Client: The target is the ATP-binding domain of Mrh4, a mitochondrial RNA helicase from Emericella nidulans. The site is mostly loops, with some helical surface.

Target sequence: DDDEPQYEQYLLAAETGSGKTLAYLIPVIDAIKRQEIQEKEMEKKEEERKVREREENKKNQAFDLEPEIPPPSNAGRPRAIILVPTAELVAQVGAKLKAFAHTVKFRSGIISSNLTPRRIKSTLFNPAGIDILVSTPHLLASIAKTDPYVLSRVSHLVLDEADSLMDRSFLPISTEVISKAAPSLQKLIFCSATIPRSLDSQLRKLYPDIWRL

Starting minibinder, 74 residues: MRVLRARRRDPENPENTITVYVFAQDDGSYVYYPAKRDKNGRVLEVRYGRIRDLDRLIRALRRKGYRVRILALQ

Predicted complex (target, then binder):
Amino acid sequence: DDDEPQYEQYLLAAETGSGKTLAYLIPVIDAIKRQEIQEKEMEKKEEERKVREREENKKNQAFDLEPEIPPPSNAGRPRAIILVPTAELVAQVGAKLKAFAHTVKFRSGIISSNLTPRRIKSTLFNPAGIDILVSTPHLLASIAKTDPYVLSRVSHLVLDEADSLMDRSFLPISTEVISKAAPSLQKLIFCSATIPRSLDSQLRKLYPDIWRL
Amino acid sequence: MRVLRARRRDPENPENTITVYVFAQDDGSYVYYPAKRDKNGRVLEVRYGRIRDLDRLIRALRRKGYRVRILALQ
């Protein structure tokens, strides 16, 4: 019981094409906008709590180990991450996100190995912050190895093309990213046009209570 | 590399749960993420810490009432 993930898991079996991508993008965008409102409310409560804690002694915190340095508020800490297996798919999903950003205000970005390291850092660590990041799993895991903050605020993680991302070649890296995001994760979404036996077997093994949409 | 997970109820609000994940770093230190969640699983707070002495971290977690489980990753 206490080994179960504390986040919800969903499998979205969707036809290929733009309908598949939209089926997870719209709920994710809605969720990050709701989080934005909740965070503003929590910032007000956090200021009140900090005043009380100063009065009560800082050493009464539930976890009394000093953090080294808190990360910048939003830089390099996306709220949602969408994983896809190829740089081409990163660009395709990124383009769809940019189209939505004209209508609903949020910041998105893509990273892939065909971009320069400087461009990747500029996108990910934009001082204005980043809400939704699209990446391949190997690149993201590599970044998280040196900068673990990148996965410290992820509430929604999407694995699109899950039949590829959960196959034997990708599985170790995909599960590593999921594990590193787990502290903040609320929803894990697998999206695939097809559900081969290998994907079904892995999902039943790893997530027996997964919601199949 | 992920090395352990620890969990307990929040002493300030028993309806909340605090989970701490700990990852080994290449430089020999350990990064840990205490994450507080409410009864519905919603994330209330995530903090970040670093420590070099894993045994000290494990002892502190157990002293504070955490159940500690060693994790294996592929």

Consultant: All the structures and outcomes here are computed from models of the complex, not measured. Each mutant is built on the running best and compared with it.

Client: What does R7L do in the binder's first strand?

Consultant: It is predicted to be harmful, so R7 stays. The arginine hydrogen-bonds to the target's D2 backbone and Q6. A leucine side chain cannot do that, which may explain the loss, though the mutant's modelled placement is too uncertain to interpret.

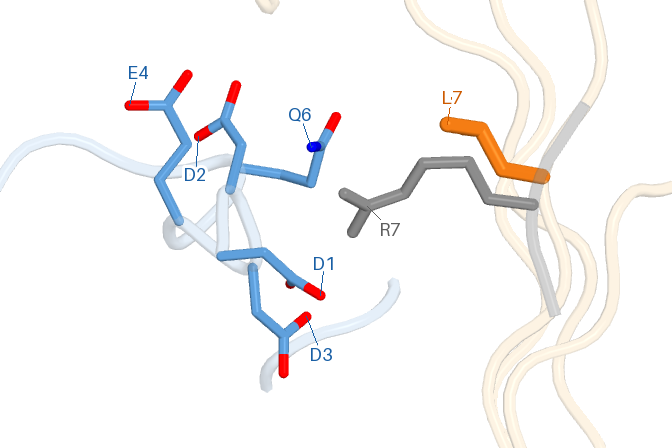
R7L near target D2 and Q6, with the old side chain gray, the new one orange and target residues blue. Here and below, any dashes link polar atoms that lie close in one sampled model; the description keeps to bonds found in a majority of the models.

Client: And E45D, in the fourth strand?

Consultant: It ranks about the same and is not kept. Glutamate sits near the target's like-charged E46, whereas the shorter aspartate rests against target F63. Binder R7 also gains a salt bridge to target D2, without evident benefit.

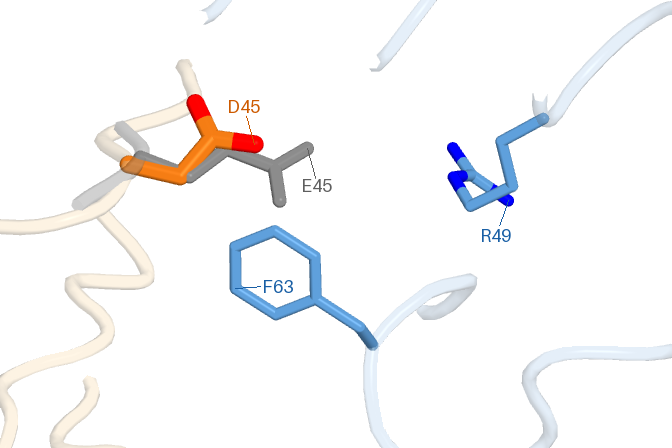
E45D with target R49 and F63.

Client: What about R2L, in the first strand?

Consultant: Predicted affinity rises sharply, making this the running best. Arginine hydrogen-bonds to target S179, which leucine only grazes, so local contacts don't explain the gain. The binder may settle better overall: its Y32 and Y48 add hydrogen bonds to the backbone of target P67 and I69, and its Y33 meets target Y149.

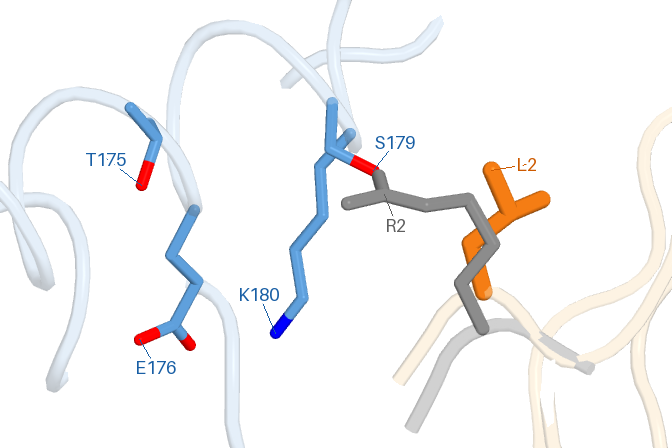
R2L with target T175, E176, S179 and K180.

Client: With L2 in place, how does R67I fare in the sixth strand?

Consultant: It ranks worse, so R67 remains. Arginine forms a salt bridge with target D2, while isoleucine finds no lasting partner. The target's acidic N-terminus probably favors a positive charge here.

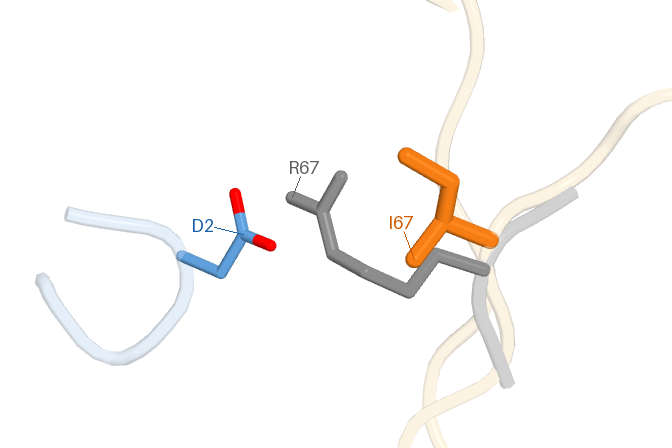
R67I with target D2.

Client: What happens with Q25T, in the second strand?

Consultant: A large predicted loss, and it is dropped. Glutamine only brushes target P148, and threonine has no stable contact. So small a difference doesn't account for the size of the effect.

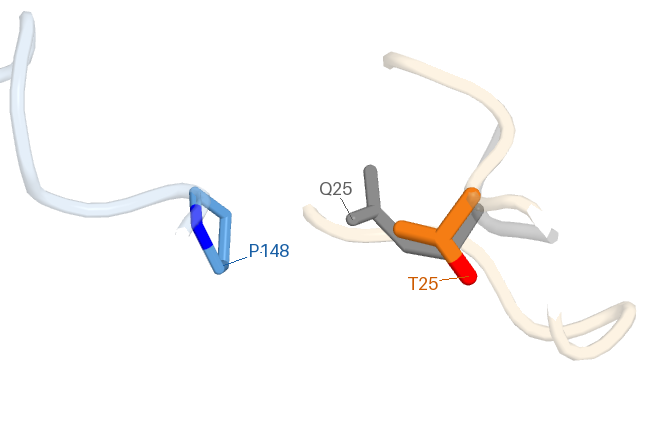
Q25T with target P148.

Client: And V46D, in the fourth strand?

Consultant: Predicted affinity falls steeply, so V46 stays. Valine lightly touches target P183, while aspartate just reaches target S152, and binder R8 and P11 lose contact with target A62. A charge may be costly in this partly nonpolar setting.

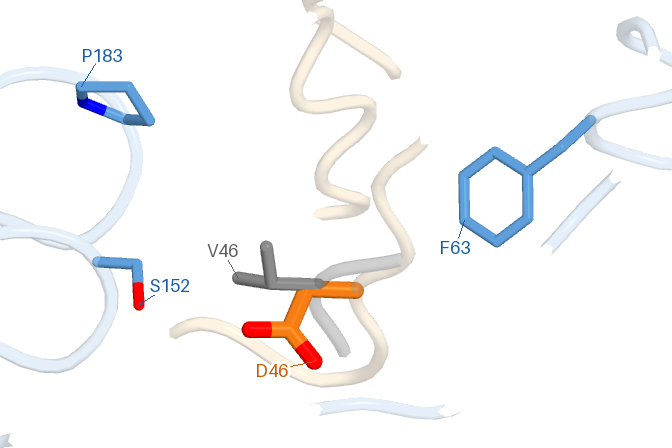
V46D with target F63, S152 and P183.

Client: What of N40H, in a binder loop?

Consultant: It is predicted to be harmless but no help, leaving the running best unchanged. Neither side chain consistently reaches the target, which is probably why.

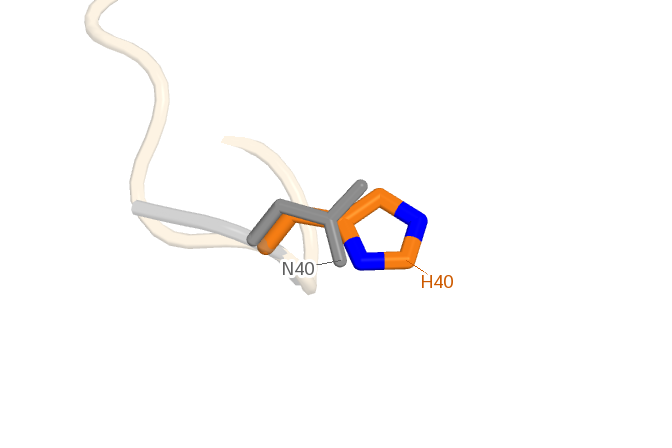
N40H, with no target residue close enough to draw.

Client: How about A35S, in the third strand?

Consultant: That is a predicted gain, and it joins R2L. Serine keeps alanine's contact with target P183 and adds a hydrogen bond to its backbone. The small hydroxyl seems to suit this spot, even though binder F23 stops touching that proline and binder R37 loses its hydrogen bond to it.

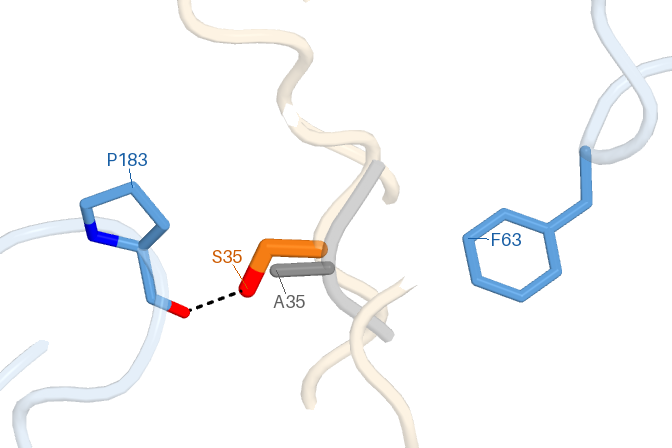
A35S with target F63 and P183.

Client: And the loop substitution V43T?

Consultant: It ranks worse and is set aside. Valine lies against target S184 and Q186. Threonine hydrogen-bonds to the S184 backbone but leaves Q186. Polar contacts appear elsewhere, while binder V31 and Y33 lose packing against target P148, Y149 and S152. The lost packing may outweigh the new bonds.

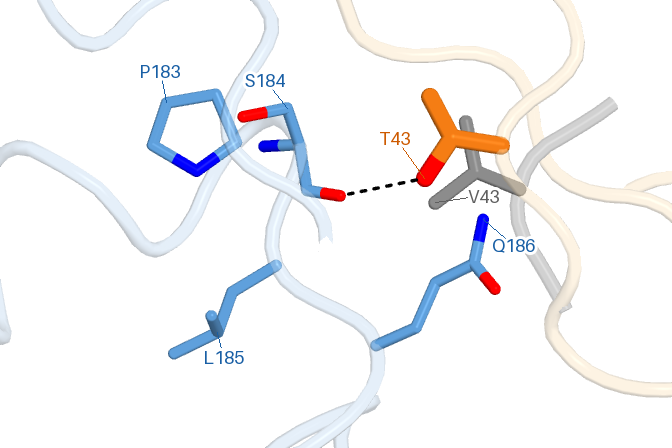
V43T with target P183, S184, L185 and Q186.

Client: What does K64R do in the binder's helix?

Consultant: Predicted affinity hardly moves, so K64 stays. Lysine hydrogen-bonds to the target's Q61 backbone, while arginine touches target A62 instead. Both lean on target L65, suggesting a roughly even trade between long, positive side chains.

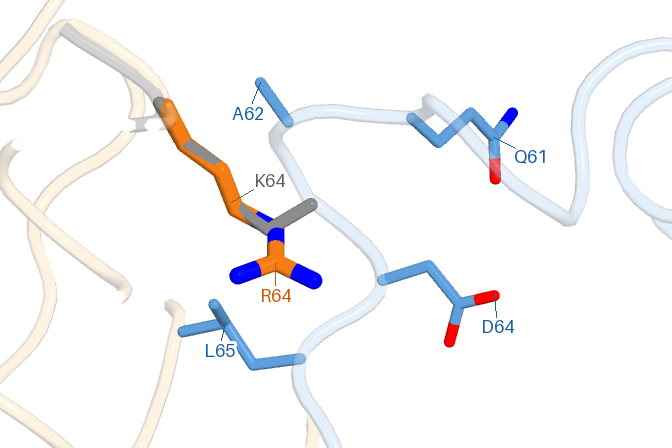
K64R with target Q61, A62, D64 and L65.

Client: And Y33H, in the third strand?

Consultant: It is predicted to be helpful and is carried forward. Histidine retains tyrosine's packing against target Y149 and P183, but gives up the target's S152 and a hydrogen bond to its P148 backbone. Binder F23 regains target P183, so the smaller ring may let its neighbors fit more closely.

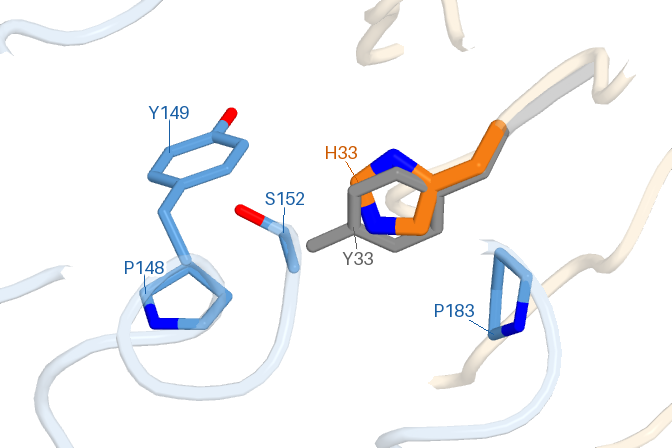
Y33H with target P148, Y149, S152 and P183.

Client: How does V46A fare on that background?

Consultant: Predicted affinity falls, and valine is retained. In this running best, it sits against target P183 and S184. Alanine merely skims target F63, and binder S35 also loses its packing against P183. Taken with V46D, this suggests the position needs nonpolar bulk.

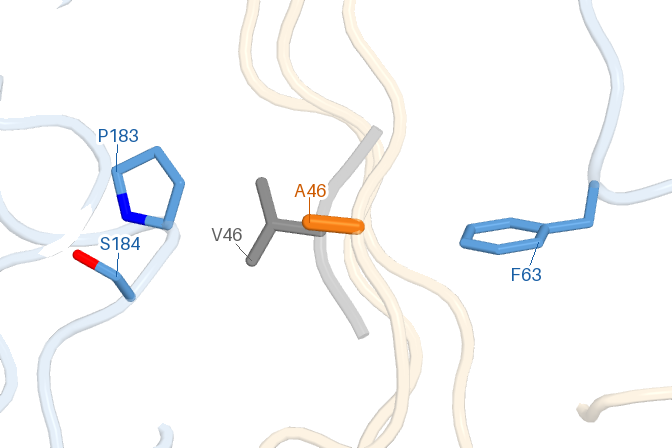
V46A with target F63, P183 and S184.

Client: What about F23Y, in the second strand?

Consultant: It ranks level with the running best and is not adopted. Both rings cover target S179, K180 and P183. Tyrosine adds a hydrogen bond to the S179 backbone, which perhaps only repays the cost of taking its hydroxyl out of water.

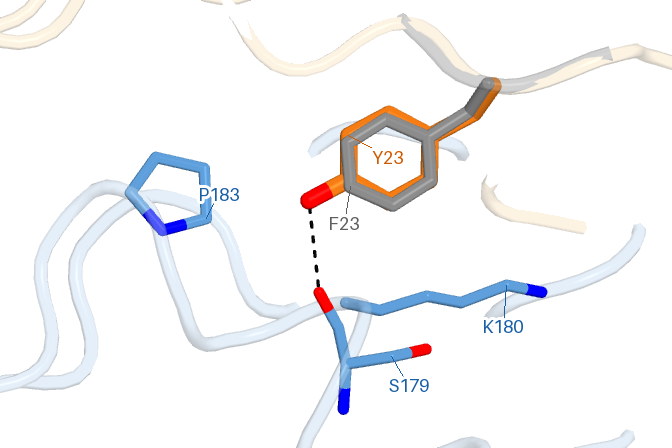
F23Y with target S179, K180 and P183.

Client: And E45S, back in the fourth strand?

Consultant: It is predicted to be neutral, so E45 stays. Glutamate now touches target F63, while serine makes no persistent contact, and some packing along target A62 to L65 disappears. As with E45D, the side chain here seems to matter little.

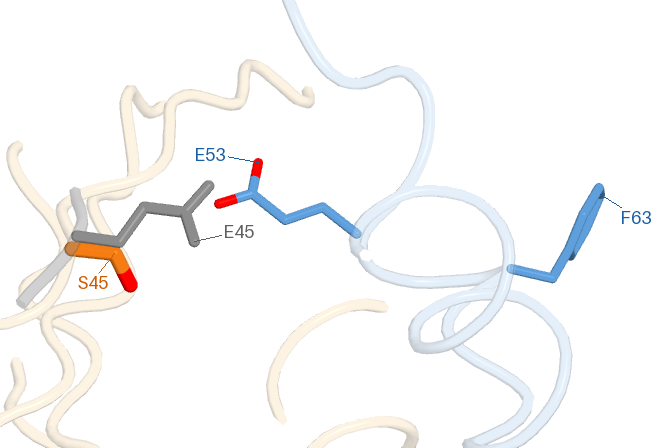
E45S with target E53 and F63.

Client: What does G49K do in the fifth strand?

Consultant: It ranks far worse and is discarded. Glycine sits lightly against target P67, E68 and I69, whereas lysine grazes only I69. Binder Y48 gains contact with target S152, but binder P11, I18 and V20 come away from target A62, F63 and L65. A long side chain plausibly displaces this target loop.

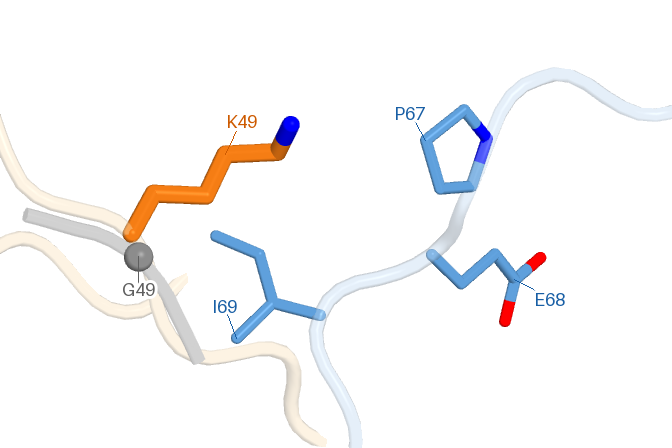
G49K with target P67, E68 and I69.

Client: Which design ranks best overall?

Consultant: R2L+Y33H+A35S, which ranks far better than the start and has a confidently modelled interface.

Its sequence is: MLVLRARRRDPENPENTITVYVFAQDDGSYVYHPSKRDKNGRVLEVRYGRIRDLDRLIRALRRKGYRVRILALQ

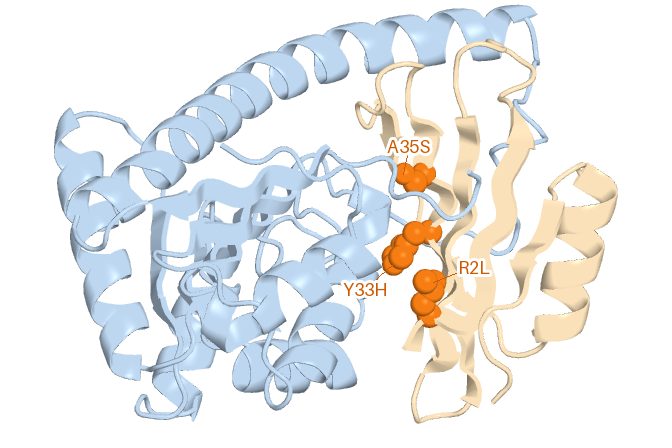
The final complex, with the target pale blue, the binder pale orange and the side chains of R2L+Y33H+A35S as orange spheres.

Client: So what does this target want from a binder?

Consultant: The predictions favor arginines facing the target's acidic N-terminus, at binder positions 7 and 67. Around target P183, they favor histidine at binder position 33, serine at 35, an aromatic ring at 23 and valines at 43 and 46. Leucine is preferred to arginine at binder position 2, perhaps indirectly.

Along the target loop from A62 to P72, binder Y32, P34 and Y48 supply packing or hydrogen bonds, though no mutant tests them. Binder positions 40, 45 and 64 tolerate the substitutions tried.

The predictions argue against swapping those two arginines for nonpolar residues, putting a negative charge or a smaller side chain at 46, placing threonine at 25 or 43, or replacing G49 with a long side chain. An extra hydrogen bond does not by itself ensure a predicted gain, so check what happens to the packing around it.